Residue replacements in a minibinder against the ribonuclease P protein component

The surface covered by the binder was a mostly helical face of the ribonuclease P protein component from Methylobacteriaceae, bearing both charged and nonpolar side chains. All structures and effects on binding described here came from computation, and none was measured in an experiment.

Target sequence: MSVQRLLKRADFVAAARGRRFHTERMTVQGLRAPVDVPERGLRLGLTLTKKVGHATERNRIRRRLRAAAAVALPPFSSHPIDIVVIGRREAIACPFPILIEDLSRALASVTRPAADGSRGGGGRRSGSRADSLRGDDA

Starting minibinder, 92 residues: EEEEEEDEEDELFLKFFKKLKKFFKKNAGFSEKNYKVNKDFKEVLEELVKHVKSGEISIDYIEDLKEILGEFFYKNPKLKKMFDKALKKLKQ

Backbone model:
């Protein structure tokens, strides 16, 4: 099973409602697919704002993050989750293994079972986000 | 989120990163001792050079690959030389 690309803008926007994990180099959002979409695996989107740097600098960050994701994400590829990585300027020059570690930690965080509220069957009861979600959404 | 343009260059970058990275992670019969590995690595480099010369990817893409793979080059100085030679050709 391979990591797919997240392509639609609406899916990027929707991911912001999921869990979040922050590091100095990136923010990672994770939104689980509804249970009635069984063939969807992990989908990856990558974003940068224009403020992180000039075009060449943004391209460099994007390439580094995609390469790091190619290493860190396959173990999670069977999870039906949309992952959006928001790159920060600090990703441009940090050691490459640090990006891999950031993504591995982020994926572990956003793919954790909800605080036991998420297995209520078909309907998503908005898994009360308020509880102990720390690396996801406040 | 406004910078979501996933272009062919990014796809090719990921393709070549994956191909090149595996030359540094092979088990048993480690890559540096295997003449077949050197030939295969050269073929990947030649394909990469062709894409740059055709304008499908920019030369700074190769420089980014070199930096990212730099964590692995110290184990394989011969492969580093081959990579550096390819990059030098493109800058001339």
């Amino acid at each position: 099973m391979s990591v797919q690309r997240l392509l639609k803008r609406a899916d990027f926007v929707a991911a912001a409602r999921g869990r979040r994990f922050h590091t100095e180099r990136m923010t990672v959002q994770g939104l689980r697919a509804p249970v009635d979409v069984p063939e969807r695996g992990l989908r990856l989107g990558l974003t940068l704002t224009k403020k992180v740097g000039h075009a060449t600098e943004r391209n460099r960050i994007r390439r580094r993050l995609r390469a790091a994701a190619a290493v860190a994400l396959p173990p999670f590829s069977s999870h039906p989750i949309d992952i959006v990585v928001i790159g920060r300027r600090e990703a441009i020059a940090c050691p490459f293994p640090i990006l891999i570690e950031d993504l591995s930690r982020a994926l572990a965080s956003v793919t954790r079972p909800a605080a036991d509220g998420s297995r209520g069957g078909g309907g998503r009861r908005s898994g009360s986000r308020a509880d102990s979600l720390r690396g996801d959404d406040a | 989120e406004e910078e979501e343009e996933e272009d062919e260059e990014d796809e090719l970058f990921l393709k070549f990163f994956k191909k090149l990275k595996k030359f540094f992670k092979k088990n048993a019969g480690f890559s540096e001792k295997n003449y077949k590995v050197n030939k295969d690595f050269k073929e990947v480099l030649e394909e990469l050079v062709k894409h740059v010369k055709s304008g499908e990817i920019s030369i700074d893409y190769i420089e980014d690959l070199k930096e990212i793979l730099g964590e692995f080059f110290y184990k394989n100085p011969k492969l580093k030389k081959m990579f550096d030679k390819a990059l030098k050709k493109l800058k001339q």

The starting design served as the initial running best. It could not be placed reliably on the target, so its residues had no assignable contacts.

The first candidate, E3M/D64G, replaced acidic residues in the binder's N-terminal loop and helix 3. It ranked worse than the start. Its placement was also uncertain, leaving no contacts to explain the result.

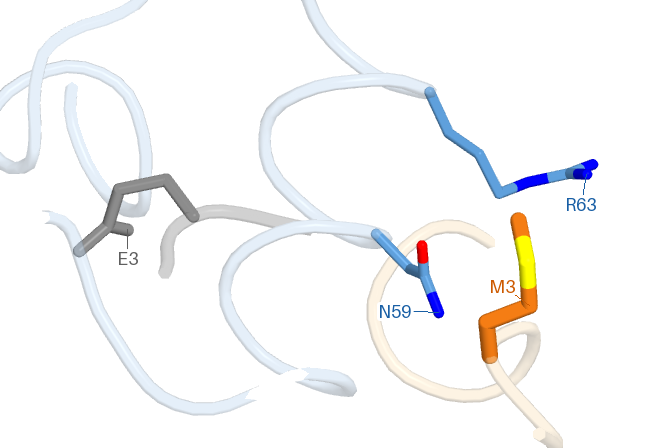
E3M near target N59 and R63, with the earlier binder laid onto the new pose (old side chain gray, new one orange, target residues blue). Only one of the repeated predictions is pictured each time, with dashes for its possible hydrogen bonds; the text follows the consensus of the predictions, so the two can differ.

D10N/D64T exchanged aspartates in helices 1 and 3 for neutral polar residues. The pair was predicted to impair binding, and no dependable pose emerged. Losing negative charge may have weakened attraction to this arginine-rich target.

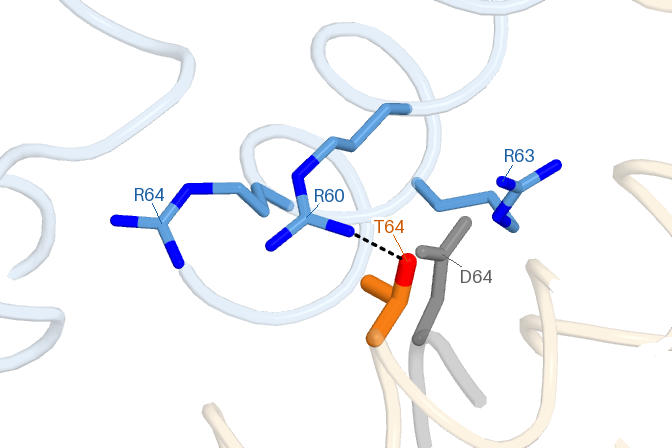
D64T with target R60, R63 and R64.

D10E/D60T lengthened the acid at binder position 10 and removed another from helix 3. This candidate ranked worse. With its position unresolved, neither replacement could be singled out as the cause.

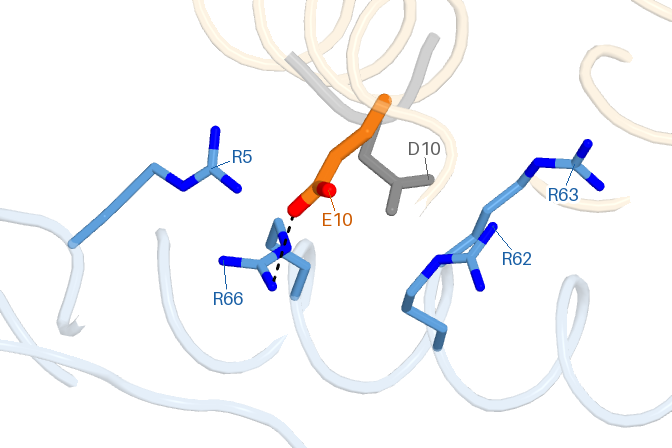
D10E with target R5, R62, R63 and R66.

F17I/Y61Q removed aromatic rings from helices 1 and 3. The change was expected to reduce affinity. The binder remained unplaced, so a loss of nonpolar packing was only a possible explanation.

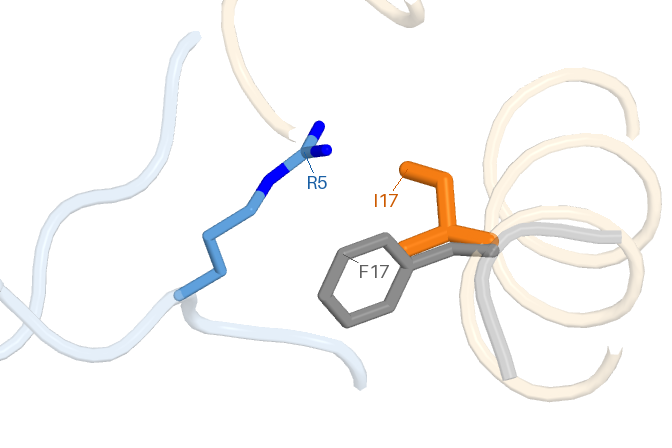
F17I near target R5, with the earlier binder laid onto the new pose.

K18M/E71L made a charged residue nonpolar in each of the same helices. The ranking hardly moved, and the start was retained. Contacts could nevertheless be assigned: binder M18 grazed target M1 and A70, while L71 rested against target P97.

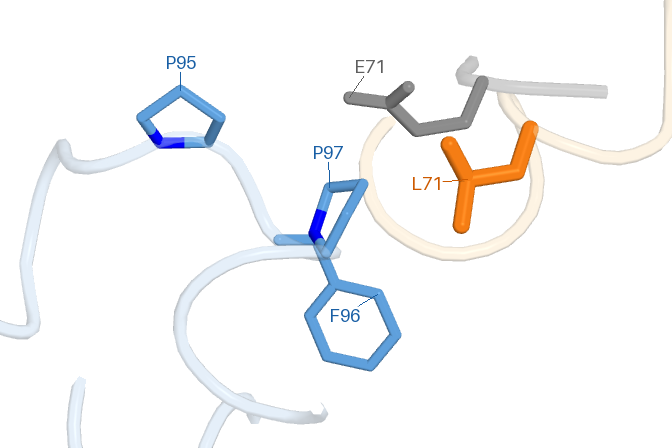
E71L with target P95, F96 and P97.

In helix 1, E6I/F13L substituted aliphatic side chains for an acid and an aromatic residue. Binding was predicted to be impaired, with no reliable pose to show why.

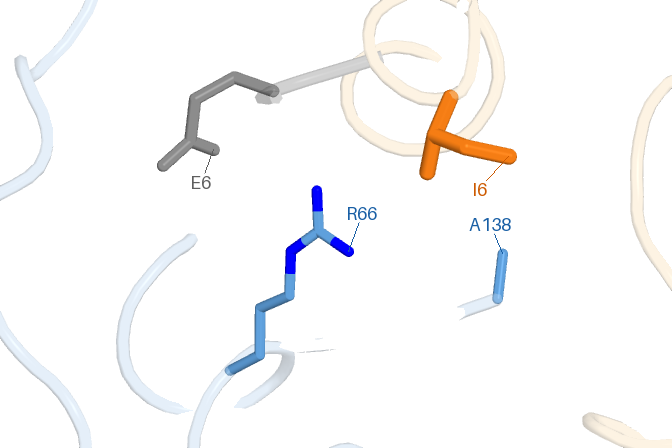
E6I near target R66 and A138, with the earlier binder laid onto the new pose.

E1N neutralized the side chain of the binder's first residue. Predicted binding was essentially unchanged, and the start remained the running best. N1 made no lasting contact with the target.

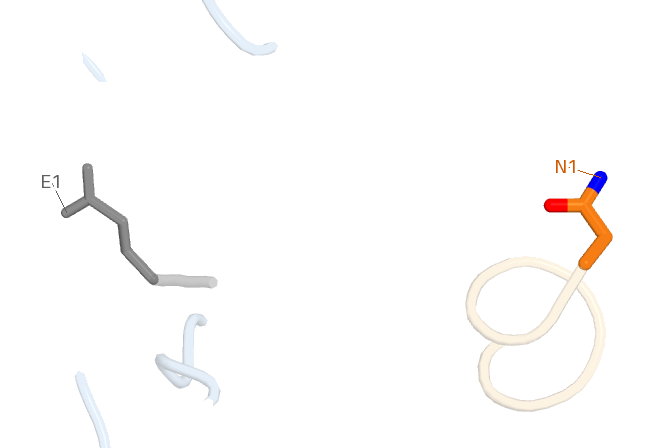
E1N, with the earlier binder laid onto the new pose and no target residue close enough to draw.

I68E/E71F made one helix 3 position acidic and another aromatic. The candidate ranked worse and could not be placed with confidence. Charging a nonpolar position may have been costly, although I68E was not examined alone.

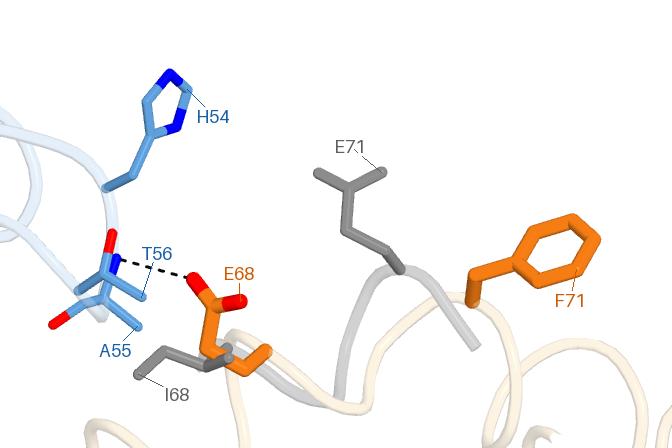
I68E/E71F near target H54, A55 and T56, with the earlier binder laid onto the new pose.

E9R reversed a charge in helix 1. It ranked about level with the start and was not kept. The binding pose stayed undefined.

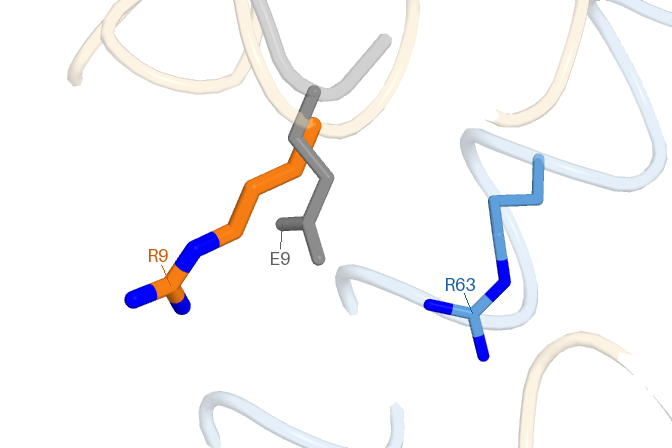
E9R with target R63.

E5G/K22G removed an acidic and a basic side chain from helix 1. The modelled interface improved, and this candidate became the running best. G5 only brushed target L46 and G22 had no persistent partner, but the binder now had a defined pose, with its N-terminal loop hydrogen-bonded to the target backbone. Glycine loosens helices, so the benefit may have come indirectly through a change of shape, from either replacement or both.

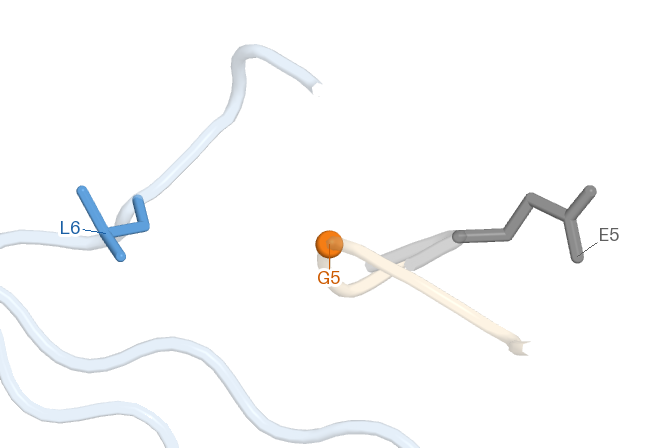
E5G near target L6, with the earlier binder laid onto the new pose.

On this background, E4W replaced a helix 1 glutamate that lay against target F12. It was expected to reduce affinity. The pose became uncertain again, perhaps because the bulky indole did not fit the space that glutamate had occupied.

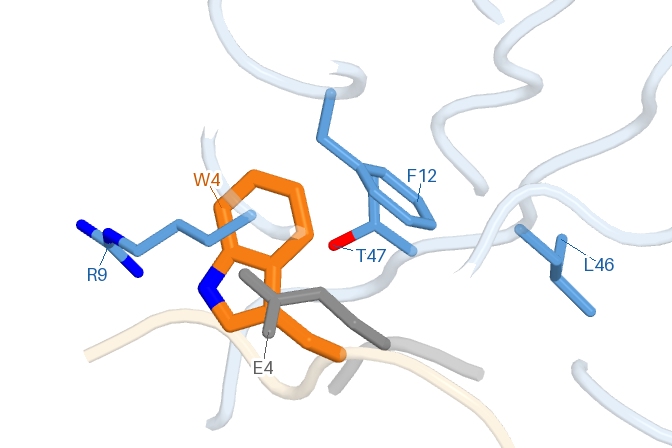
E4W with target R9, F12, L46 and T47.

E3L/E67K changed a loop glutamate that formed a backbone hydrogen bond with target L48 and a salt bridge with R58, along with a helix 3 glutamate in light contact with target R60 and R64. The candidate ranked far worse and lost its defined placement. Leucine cannot form a salt bridge, and lysine would face like charges, so both replacements plausibly contributed.

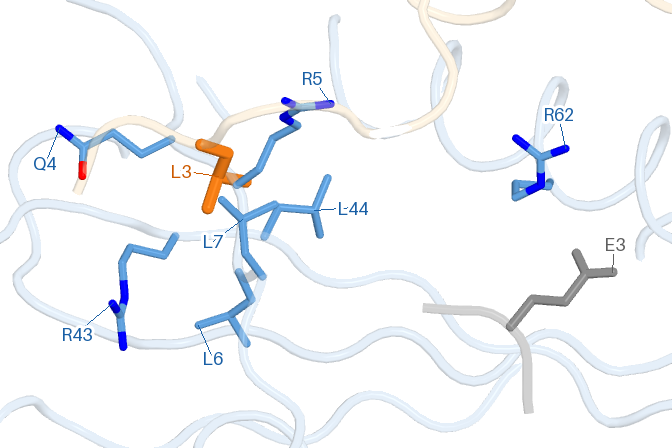
E3L near target R5, L6, L7 and R62, with the variant laid onto the earlier pose.

E6F/F13H altered helix 1, where E6 had no stable target partner and F13 leaned on target R63. Predicted binding was severely impaired, and no trustworthy pose remained. Histidine, like leucine earlier, may have covered the arginine side chain less well than phenylalanine, but both candidates had also lost the acid at position 6.

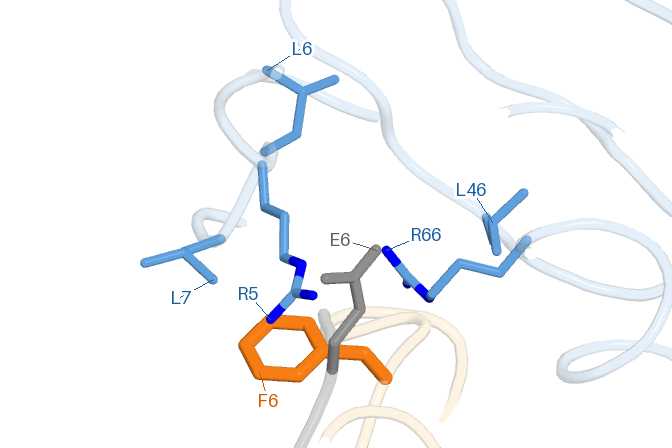
E6F with target R5, L6, L7, L46 and R66.

E71F, now alone, replaced a helix 3 glutamate that just reached target P97. The ranking was about the same, and the running best stood. F71 settled against target F96 and P97, while binder E3 lost its bonds to target L48 and R58. The local gain may have been offset by that distant loss.

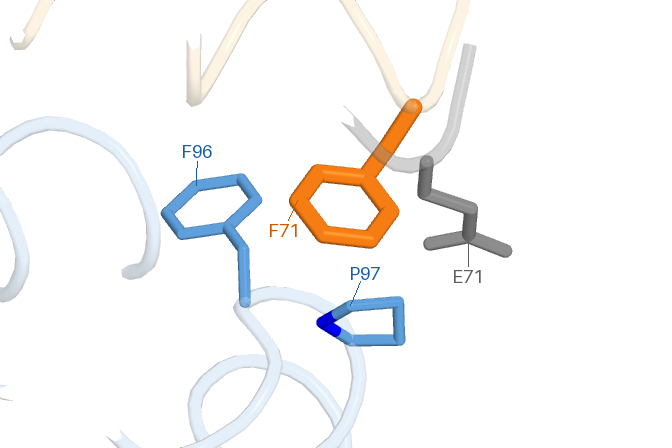
E71F with target F96 and P97.

E1R/E67L replaced the terminal glutamate, whose backbone hydrogen-bonded to that of target K50, and the glutamate beside target R60 and R64. The modelled interface deteriorated, leaving the placement unclear. As with E3L/E67K, removing an acid near those arginines was a plausible but unisolated cause.

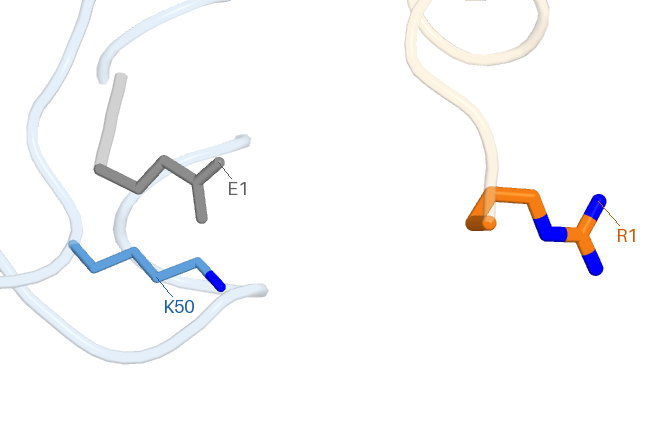
E1R near target K50, with the variant laid onto the earlier pose.

E1N/Y61A changed that same terminal glutamate and a helix 3 tyrosine lying against target R63. The pair was expected to enhance affinity greatly, and the candidate became the running best. N1 had no lasting partner, A61 still met target R63, and binder E9 gained a salt bridge to that arginine. Binder E3 lost its backbone bond to target L48, and binder E4 left target F12. The smaller alanine may have let the helices settle around R63. The earlier neutral result for E1N pointed toward Y61A, but it came from a different background and did not settle the credit.

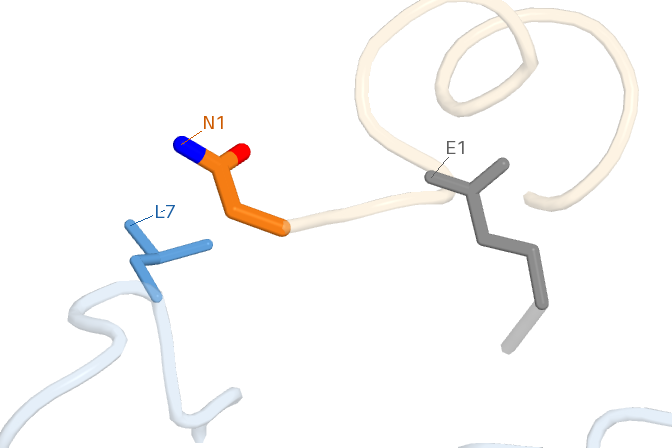
E1N near target L7, with the earlier binder laid onto the new pose.

K21Y replaced a helix 1 lysine that rested on target V71. It was predicted to improve binding and was carried forward. Y21 kept the contact with V71, binder F17 gained one with target A70, and binder E71 parted from target P97. An aromatic ring probably suited this nonpolar patch better than a flexible, charged lysine.

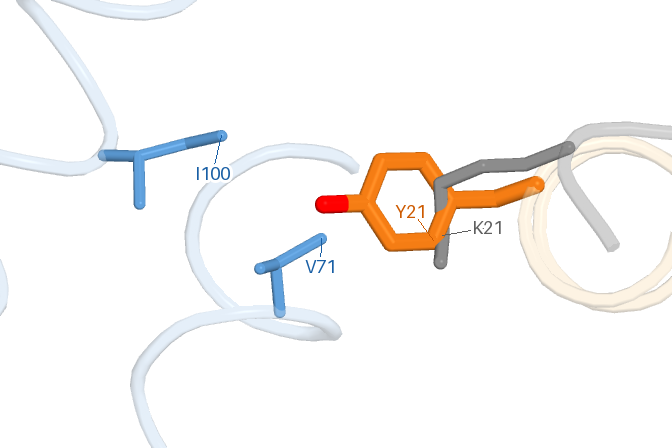
K21Y with target V71 and I100.

The best design overall carried E1N/E5G/K21Y/K22G/Y61A. It ranked far better than the start and had a confidently predicted interface.

Final sequence: NEEEGEDEEDELFLKFFKKLYGFFKKNAGFSEKNYKVNKDFKEVLEELVKHVKSGEISIDAIEDLKEILGEFFYKNPKLKKMFDKALKKLKQ

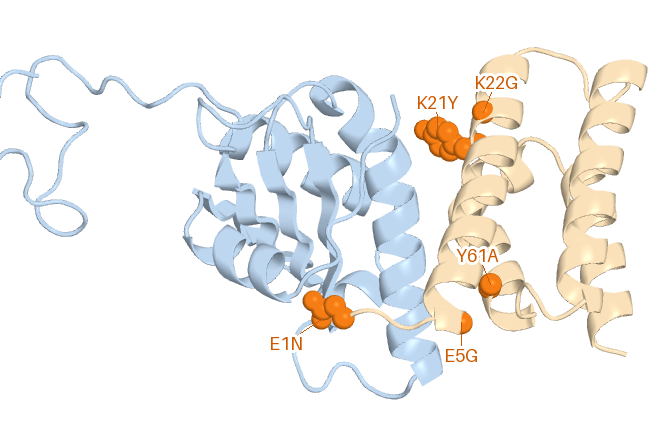
The final complex, with the target pale blue, the binder pale orange and side chains that differ from the start as orange spheres.

The predictions favored a binder that met the target's arginines with acidic side chains from helices 1 and 3. In helix 1, salt bridges ran from E6 to target R62, D7 to target R5, E9 to target R63, and D10 to target R62 and R66. In helix 3, D64 paired with target R60 and R63, and E67 with target R60 and R64.

Nonpolar contacts completed the modelled interface. Binder F13 and A61 lay against target R63, and L14 against target R66. Binder F17, K18, Y21 and I68 together covered the patch formed by target A67, A70, V71 and F96. Tyrosine was favored over lysine at position 21, the only gain traced to a single replacement. A small residue at 61 and glycines at 5 and 22 were supported only as parts of pairs.

The predictions argued against tryptophan at binder position 4 and showed no net benefit from added nonpolar contact at 71. With the caution that the evidence came from paired replacements, they also favored keeping the acids at 6, 10, 64 and 67 and the phenylalanines at 13 and 17, and avoiding a charge at 68.